# Side-chain replacements in a minibinder against ribosomal protein uS8m

The site on small ribosomal subunit protein uS8m from Acanthamoeba castellanii mixes positively charged side chains with aliphatic and aromatic ones, mostly on strands and loops. The chemical problem is to cover nonpolar surface without leaving polar groups cut off from both water and partners. All structures and binding effects here are computed rather than measured, and may be mistaken.

Target sequence: MSLLSNMISIVKVGYNARHLQVIVQNSKLCINVLSVLYKLGYIRGFIIKDQKNITILLKYINNKPAVRNIAVISTPGRRTYLKHKKLEKFLTKKDSGFLILSTSKGILTDEESNMFKIGGEALLKIN

Starting minibinder, 82 residues: GPITLEDLRRAKTVEERLDAFLRLLREGDPEALIALAEAMRSDPRMEERWEEFKRKGLLQPGPDILDVADEIEEIAREALRR

Folding the sequences together gives this model.
Amino acid sequence: MSLLSNMISIVKVGYNARHLQVIVQNSKLCINVLSVLYKLGYIRGFIIKDQKNITILLKYINNKPAVRNIAVISTPGRRTYLKHKKLEKFLTKKDSGFLILSTSKGILTDEESNMFKIGGEALLKIN
Amino acid sequence: GPITLEDLRRAKTVEERLDAFLRLLREGDPEALIALAEAMRSDPRMEERWEEFKRKGLLQPGPDILDVADEIEEIAREALRR
Repeated sequence: MSLLSNMISIVKVGYNARHLQVIVQNSKLCINVLSVLYKLGYIRGFIIKDQKNITILLKYINNKPAVRNIAVISTPGRRTYLKHKKLEKFLTKKDSGFLILSTSKGILTDEESNMFKIGGEALLKIN
Repeated sequence: GPITLEDLRRAKTVEERLDAFLRLLREGDPEALIALAEAMRSDPRMEERWEEFKRKGLLQPGPDILDVADEIEEIAREALRR
């Protein structure tokens, strides 16, 4: 199981338990994904004290998790890539949530990736 | 014994203060968490320590101390109501 998949699992468990924080393994991919999640308003922030771990400050709005659902799409056993044209189709669907993609320009949302007219590996879906 | 706000106040280095803060969030009982939130709102030393975490790159990105304090208190008071 990838470090990203582990992080998402730990975050979901932490929200269900009403924790203020969770601890995940440090990786560059996870840091970059967390930065995007912060910009979208889904977490309060994160703390990098050392090279081993990241502490994520979980965010709640009106006593509910700031993120309603978060799911890993691309896994080591089944990679999922979206070309720009397929990404455009996803963006036209009502109530489809957000995608987080790994692209040549870094970790981007579906809207950002569409703006640059590029595709990438679909990492996460967030509703 | 249970961790309290006094453990955070007694910490001498930035690293020790960060460790105490994180331990409070993980292990603090509701009353300790409420005291922490009140200190974060009203104690100038807590504000200076929060800014120090940001300056040293330990807290990323730098969430607003008042937003974090509000959330800590909300979660703690919810736990008391259960």

The starting design, which has no reliably predicted position on the target, is the first running best.

## 1. Leucine 33 to valine

When leucine 33 in binder helix 3 becomes valine, predicted contact with the target weakens. Valine is shorter and generally less suited to a helix, but neither design has a dependable bound structure, so contacts cannot explain the loss.

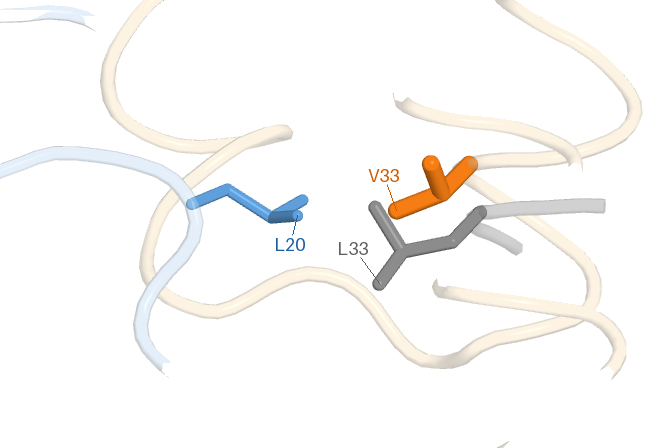
Binder leucine 33 (old side chain, gray) to valine (new side chain, orange), with target Leu20 in blue. Dashes in these pictures mark polar contacts in a single prediction; the description keeps to bonds found in a majority of the models.

## 2. Leucine 33 to methionine

The model suggests that leucine 33 to methionine leaves affinity lower than before. A longer, more flexible side chain also fails to settle the binder on the target. The cause is unresolved, and Leu33 stays.

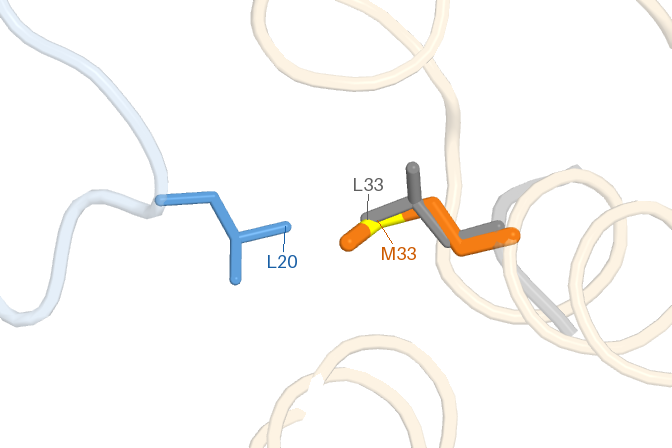
Binder leucine 33 to methionine, with target Leu20.

## 3. Leucine 59 to tryptophan

With leucine 59 to tryptophan, the modelled interface is likely worse than that of the running best. This puts a bulky indole in a binder loop, but the docking is too uncertain, before and after, to say what it meets.

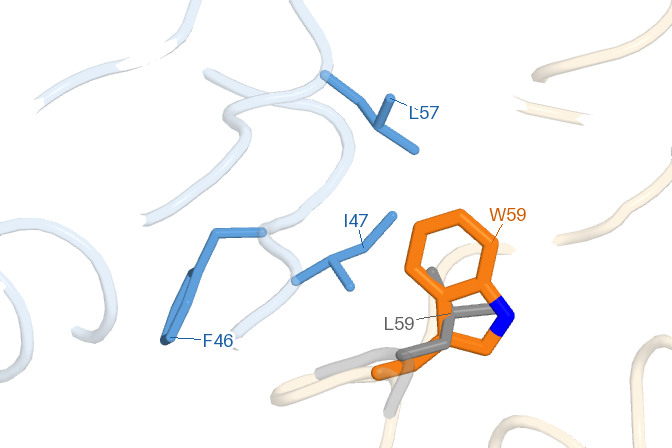
Binder leucine 59 to tryptophan, with target Phe46, Ile47 and Leu57.

## 4. Arginine 82 to glutamate

Arginine 82 to glutamate leaves predicted binding about flat against the running best. The replacement reverses the side-chain charge at the binder's C-terminus, where glutamate finds no lasting target partner. It is not carried forward.

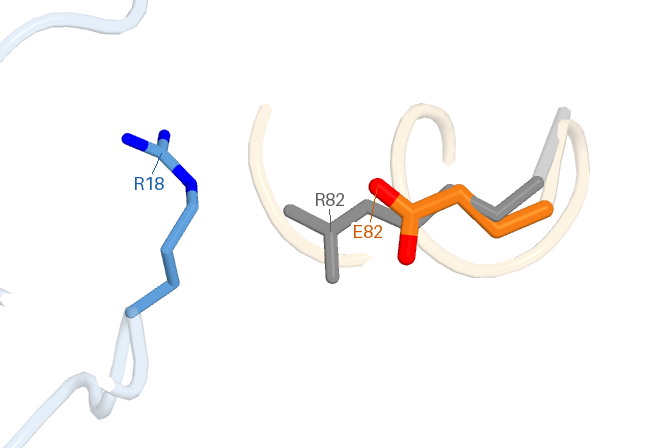
Binder arginine 82 to glutamate, with target Arg18.

## 5. Glutamate 71 to aspartate

Given glutamate 71 to aspartate, predicted binding rises sharply. The binder now takes a well-defined position, in which Asp71 on helix 5 forms a salt bridge with target Arg44 and a hydrogen bond to the backbone of target Tyr60. The charge is unchanged, so the likely cause is reach: with one methylene fewer, the carboxylate may fit both partners at once. This variant becomes the running best.

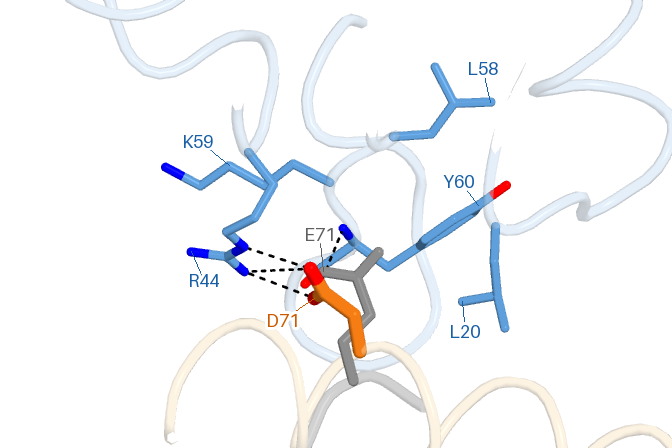
Binder glutamate 71 to aspartate, with target Leu20, Arg44, Leu58, Lys59 and Tyr60.

## 6. Leucine 22 to tyrosine

When leucine 22 becomes tyrosine, contact with the target is expected to weaken greatly. Leu22, in binder helix 2, hydrogen-bonds through its backbone to target Gln21, whereas the tyrosine variant has no reliable placement. Tyrosine offers the same backbone groups, which suggests that its large ring is hard to accommodate.

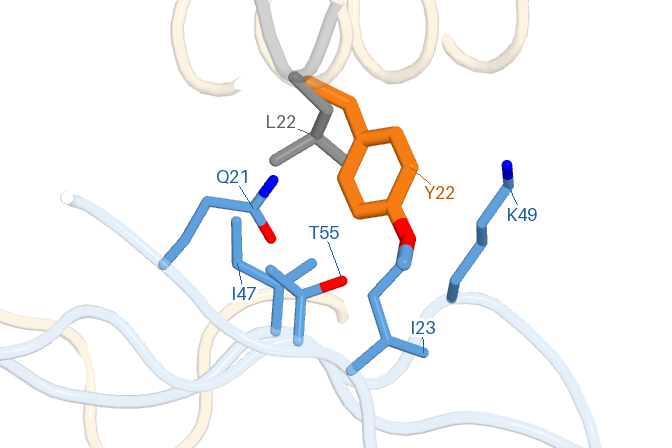
Binder leucine 22 to tyrosine, with target Gln21, Ile23, Ile47, Lys49 and Thr55.

## 7. Isoleucine 75 to tyrosine

The model suggests that isoleucine 75 to tyrosine leaves affinity far lower. Ile75 on binder helix 5 nestles against target Arg18, Leu20 and Tyr60, and tyrosine keeps only Leu20. Binder Leu25, Leu33 and Ile72 all lose target Leu20, although binder Pro63 gains target Gly45. The ring probably pries apart a shared hydrophobic cluster.

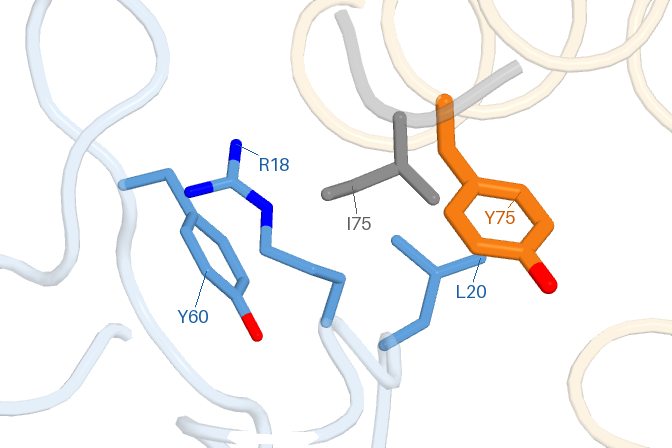
Binder isoleucine 75 to tyrosine, with target Arg18, Leu20 and Tyr60.

## 8. Proline 61 to leucine

With proline 61 to leucine, the modelled interface is about equal to that of the running best. In the binder loop, proline rests on target Tyr38 and Phe46. Leucine instead touches target Ser35 and Tyr38 and hydrogen-bonds to Tyr38 through its backbone, while binder Gln60 gains target Ile48. The exchange appears to balance, and Pro61 stays.

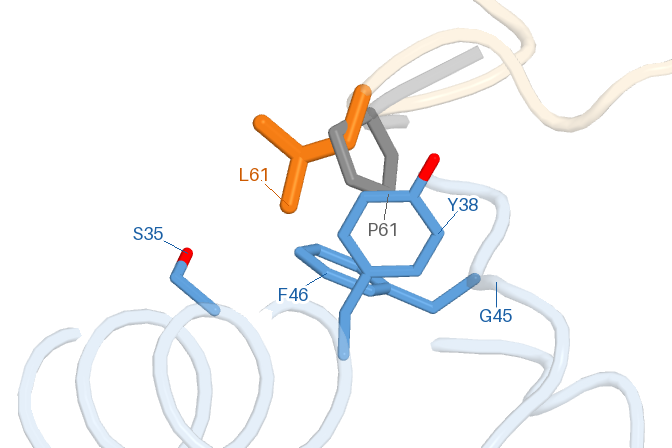
Binder proline 61 to leucine, with target Ser35, Tyr38, Gly45 and Phe46.

## 9. Leucine 25 to phenylalanine

Leucine 25 to phenylalanine sends predicted binding far below the running best. The ring on binder helix 2 keeps leucine's contacts with target Leu20 and Gln21 and adds target Leu57, but the salt bridge from binder Glu78 to target Arg18 disappears. The added bulk may shift the binder, so that a local gain costs a contact elsewhere.

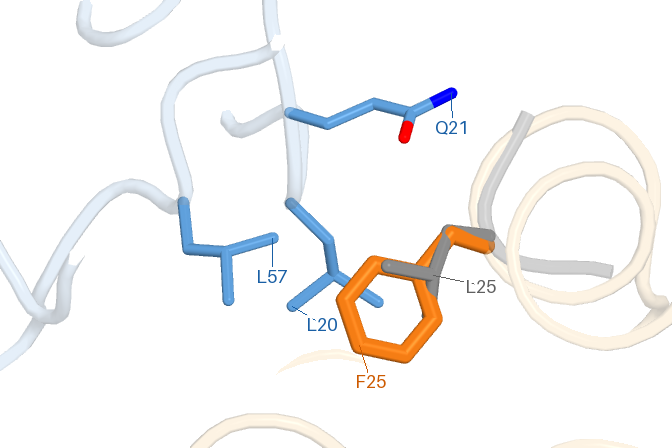
Binder leucine 25 to phenylalanine, with target Leu20, Gln21 and Leu57.

## 10. Proline 63 to valine

Given proline 63 to valine, computed binding rises. Valine keeps proline's contact with target Arg44 and also reaches target Tyr38. Elsewhere in this binder loop, Pro61 leaves target Tyr38 and Phe46, while Gln60 settles against target Tyr38 and Gly45 and now bonds to the Phe46 backbone through its side chain instead of its main chain. Removing proline's ring constraint plausibly lets the loop fit better. Val63 joins Asp71 in the running best.

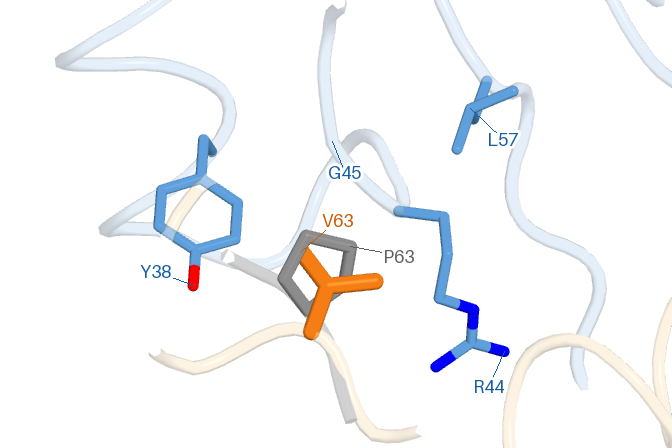
Binder proline 63 to valine, with target Tyr38, Arg44, Gly45 and Leu57.

## 11. Glutamine 60 to tyrosine

When binder glutamine 60 becomes tyrosine, predicted contact weakens. The loop residue still touches target Tyr38 and Phe46 but loses Gly45, and its side-chain hydrogen bond to Phe46 gives way to one between backbones. Binder Leu58 gains a backbone bond with target Ile48, but binder Leu22, Val63 and Asp71 lose target Thr55, Tyr38 and Tyr60, respectively. The slimmer amide seems to suit the wider interface better.

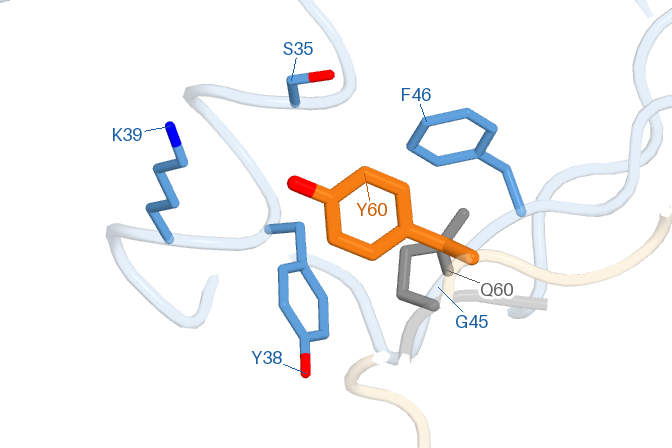
Binder glutamine 60 to tyrosine, with target Ser35, Tyr38, Lys39, Gly45 and Phe46.

## 12. Serine 42 to arginine

The model suggests that serine 42 to arginine leaves affinity roughly where it was. Neither side chain on binder helix 3 engages the target consistently, which probably explains why the added charge matters little. Ser42 stays.

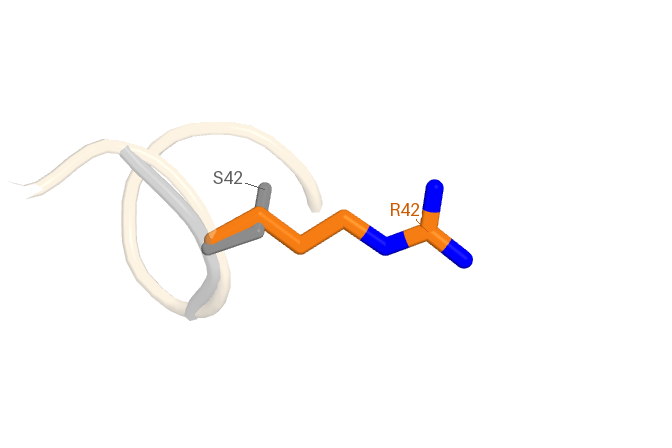
Binder serine 42 to arginine, with no target residue near enough to draw.

## 13. Leucine 22 to isoleucine

With leucine 22 to isoleucine, the modelled interface likely matches that of the running best. Isoleucine keeps leucine's current contact with target Thr55 and adds target Ile47. Binder Phe21 also gains Ile47, and binder Leu58 gains target Ile48 and Lys49. However, binder Leu59 leaves Ile47, and Asp71 loses its bond to target Tyr60. These shifts seem to cancel, and Leu22 stays.

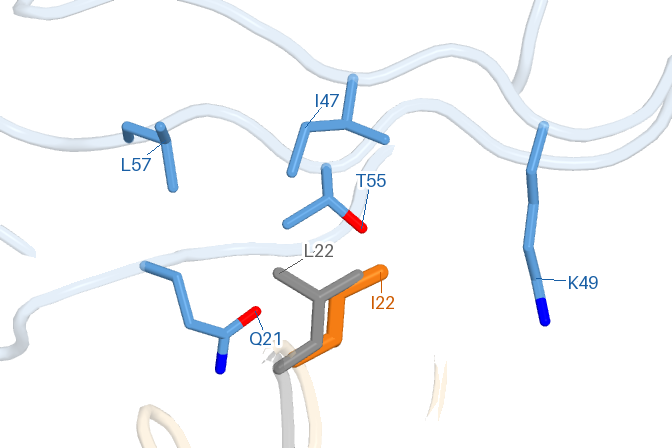
Binder leucine 22 to isoleucine, with target Gln21, Ile47, Lys49, Thr55 and Leu57.

## 14. Isoleucine 75 to arginine

Isoleucine 75 to arginine brings predicted binding down from the running best. Arginine still lies against target Arg18, Leu20 and Tyr60 and adds a hydrogen bond to target Asn63, but its positive charge sits close to Arg18. Binder Leu25 loses target Leu20, and binder Asp71 loses its bond to target Tyr60. Repulsion and these losses probably outweigh the new bond.

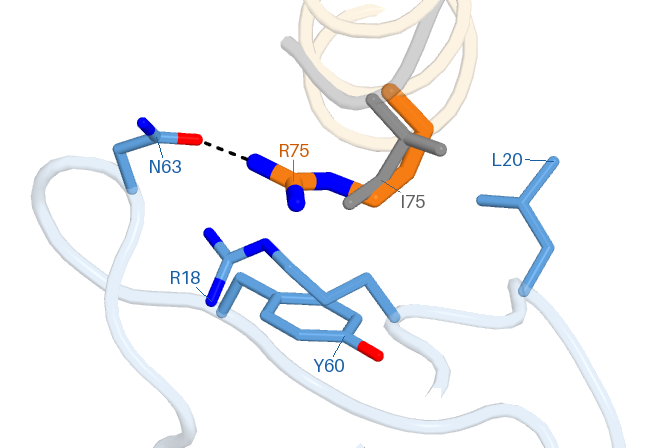
Binder isoleucine 75 to arginine, with target Arg18, Leu20, Tyr60 and Asn63.

## 15. Isoleucine 75 to methionine

Given isoleucine 75 to methionine, computed binding drops. Methionine touches the same target residues as isoleucine, yet binder Leu25 leaves target Leu20, and binder Asp71 and Glu74 lose their bonds to the target backbone at Tyr60 and Asn63. Tyrosine, arginine and methionine all extend farther than isoleucine, suggesting that compact shape matters here regardless of charge.

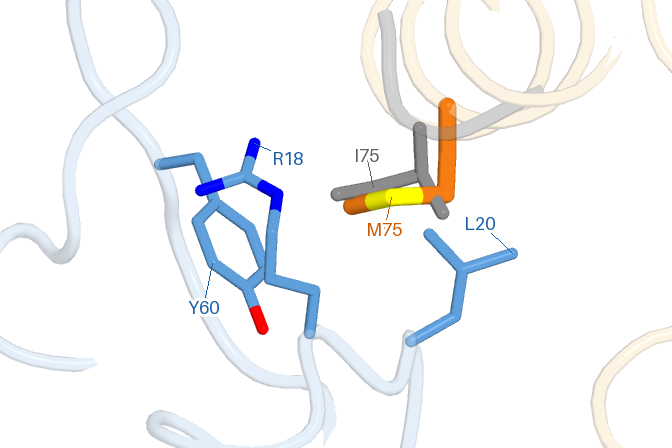
Binder isoleucine 75 to methionine, with target Arg18, Leu20 and Tyr60.

## 16. Arginine 81 to asparagine

When arginine 81 becomes asparagine, contact with the target is expected to persist largely unchanged. The position lies at the end of binder helix 5, where neither residue holds on to the target. Arg81 stays.

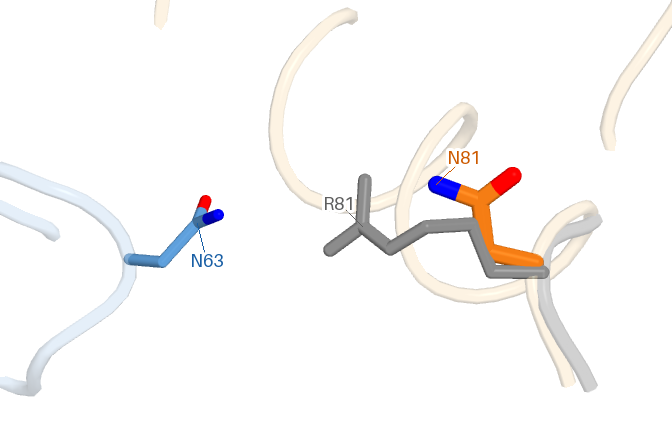
Binder arginine 81 to asparagine, with target Asn63.

## 17. Aspartate 71 to histidine

The model suggests that aspartate 71 to histidine leaves affinity far lower. Aspartate links target Arg44 and the Tyr60 backbone, and with histidine the binder no longer docks in a dependable way. The bulkier, mostly neutral ring is a poor substitute for a carboxylate. Since glutamate also fares much worse, the position appears to need both negative charge and short reach.

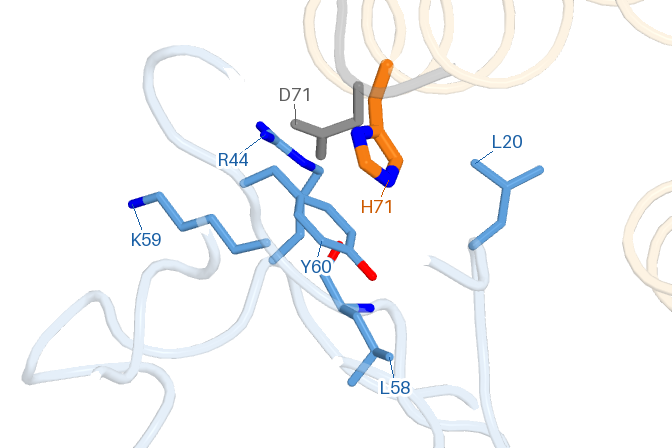
Binder aspartate 71 to histidine, with target Leu20, Arg44, Leu58, Lys59 and Tyr60.

## 18. Isoleucine 72 to valine

With isoleucine 72 to valine, the modelled interface is about as good as that of the running best. Both branched side chains reach target Leu20 from binder helix 5, so the extra carbon seems dispensable. Ile72 stays.

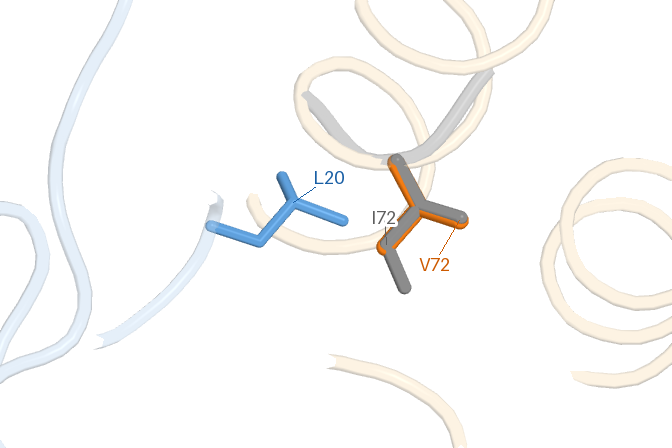
Binder isoleucine 72 to valine, with target Leu20.

## The resulting design

The best design overall carries glutamate 71 to aspartate and proline 63 to valine. It has a well-defined modelled interface and is predicted to bind far better than the start.

Final sequence: GPITLEDLRRAKTVEERLDAFLRLLREGDPEALIALAEAMRSDPRMEERWEEFKRKGLLQPGVDILDVADDIEEIAREALRR

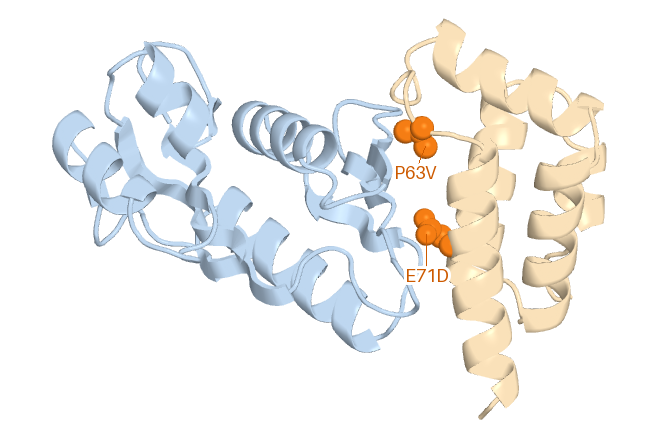
The final complex, with the target pale blue, the binder pale orange and the side chains that differ from the start as orange spheres.

## What this target wants from a binder

The predictions favor acidic side chains on binder helix 5 facing the target's arginines. Binder Asp67 and Asp71 pair with target Arg44, and binder Glu78 with target Arg18. Position 71 is the only one of these varied, and it strongly prefers aspartate to glutamate or histidine. Binder Asp19 adds a salt bridge to target Lys49, and binder Glu74 bonds to the backbone of target Asn63.

Around target Leu20, they favor aliphatic residues at binder positions 25, 33, 72 and 75: leucine at the first two, isoleucine or valine at 72, and isoleucine at 75. Binder position 22 accepts leucine or isoleucine against target Thr55. In the binder loop, Gln60 and Val63 suit the surface from target Tyr38 to Phe46.

The predictions argue against aromatic replacements at binder positions 22, 25, 59, 60 and 75, and against long or positively charged side chains at 75. The replacements tried at positions 42, 81 and 82, which make no lasting target contact, offer no predicted gain.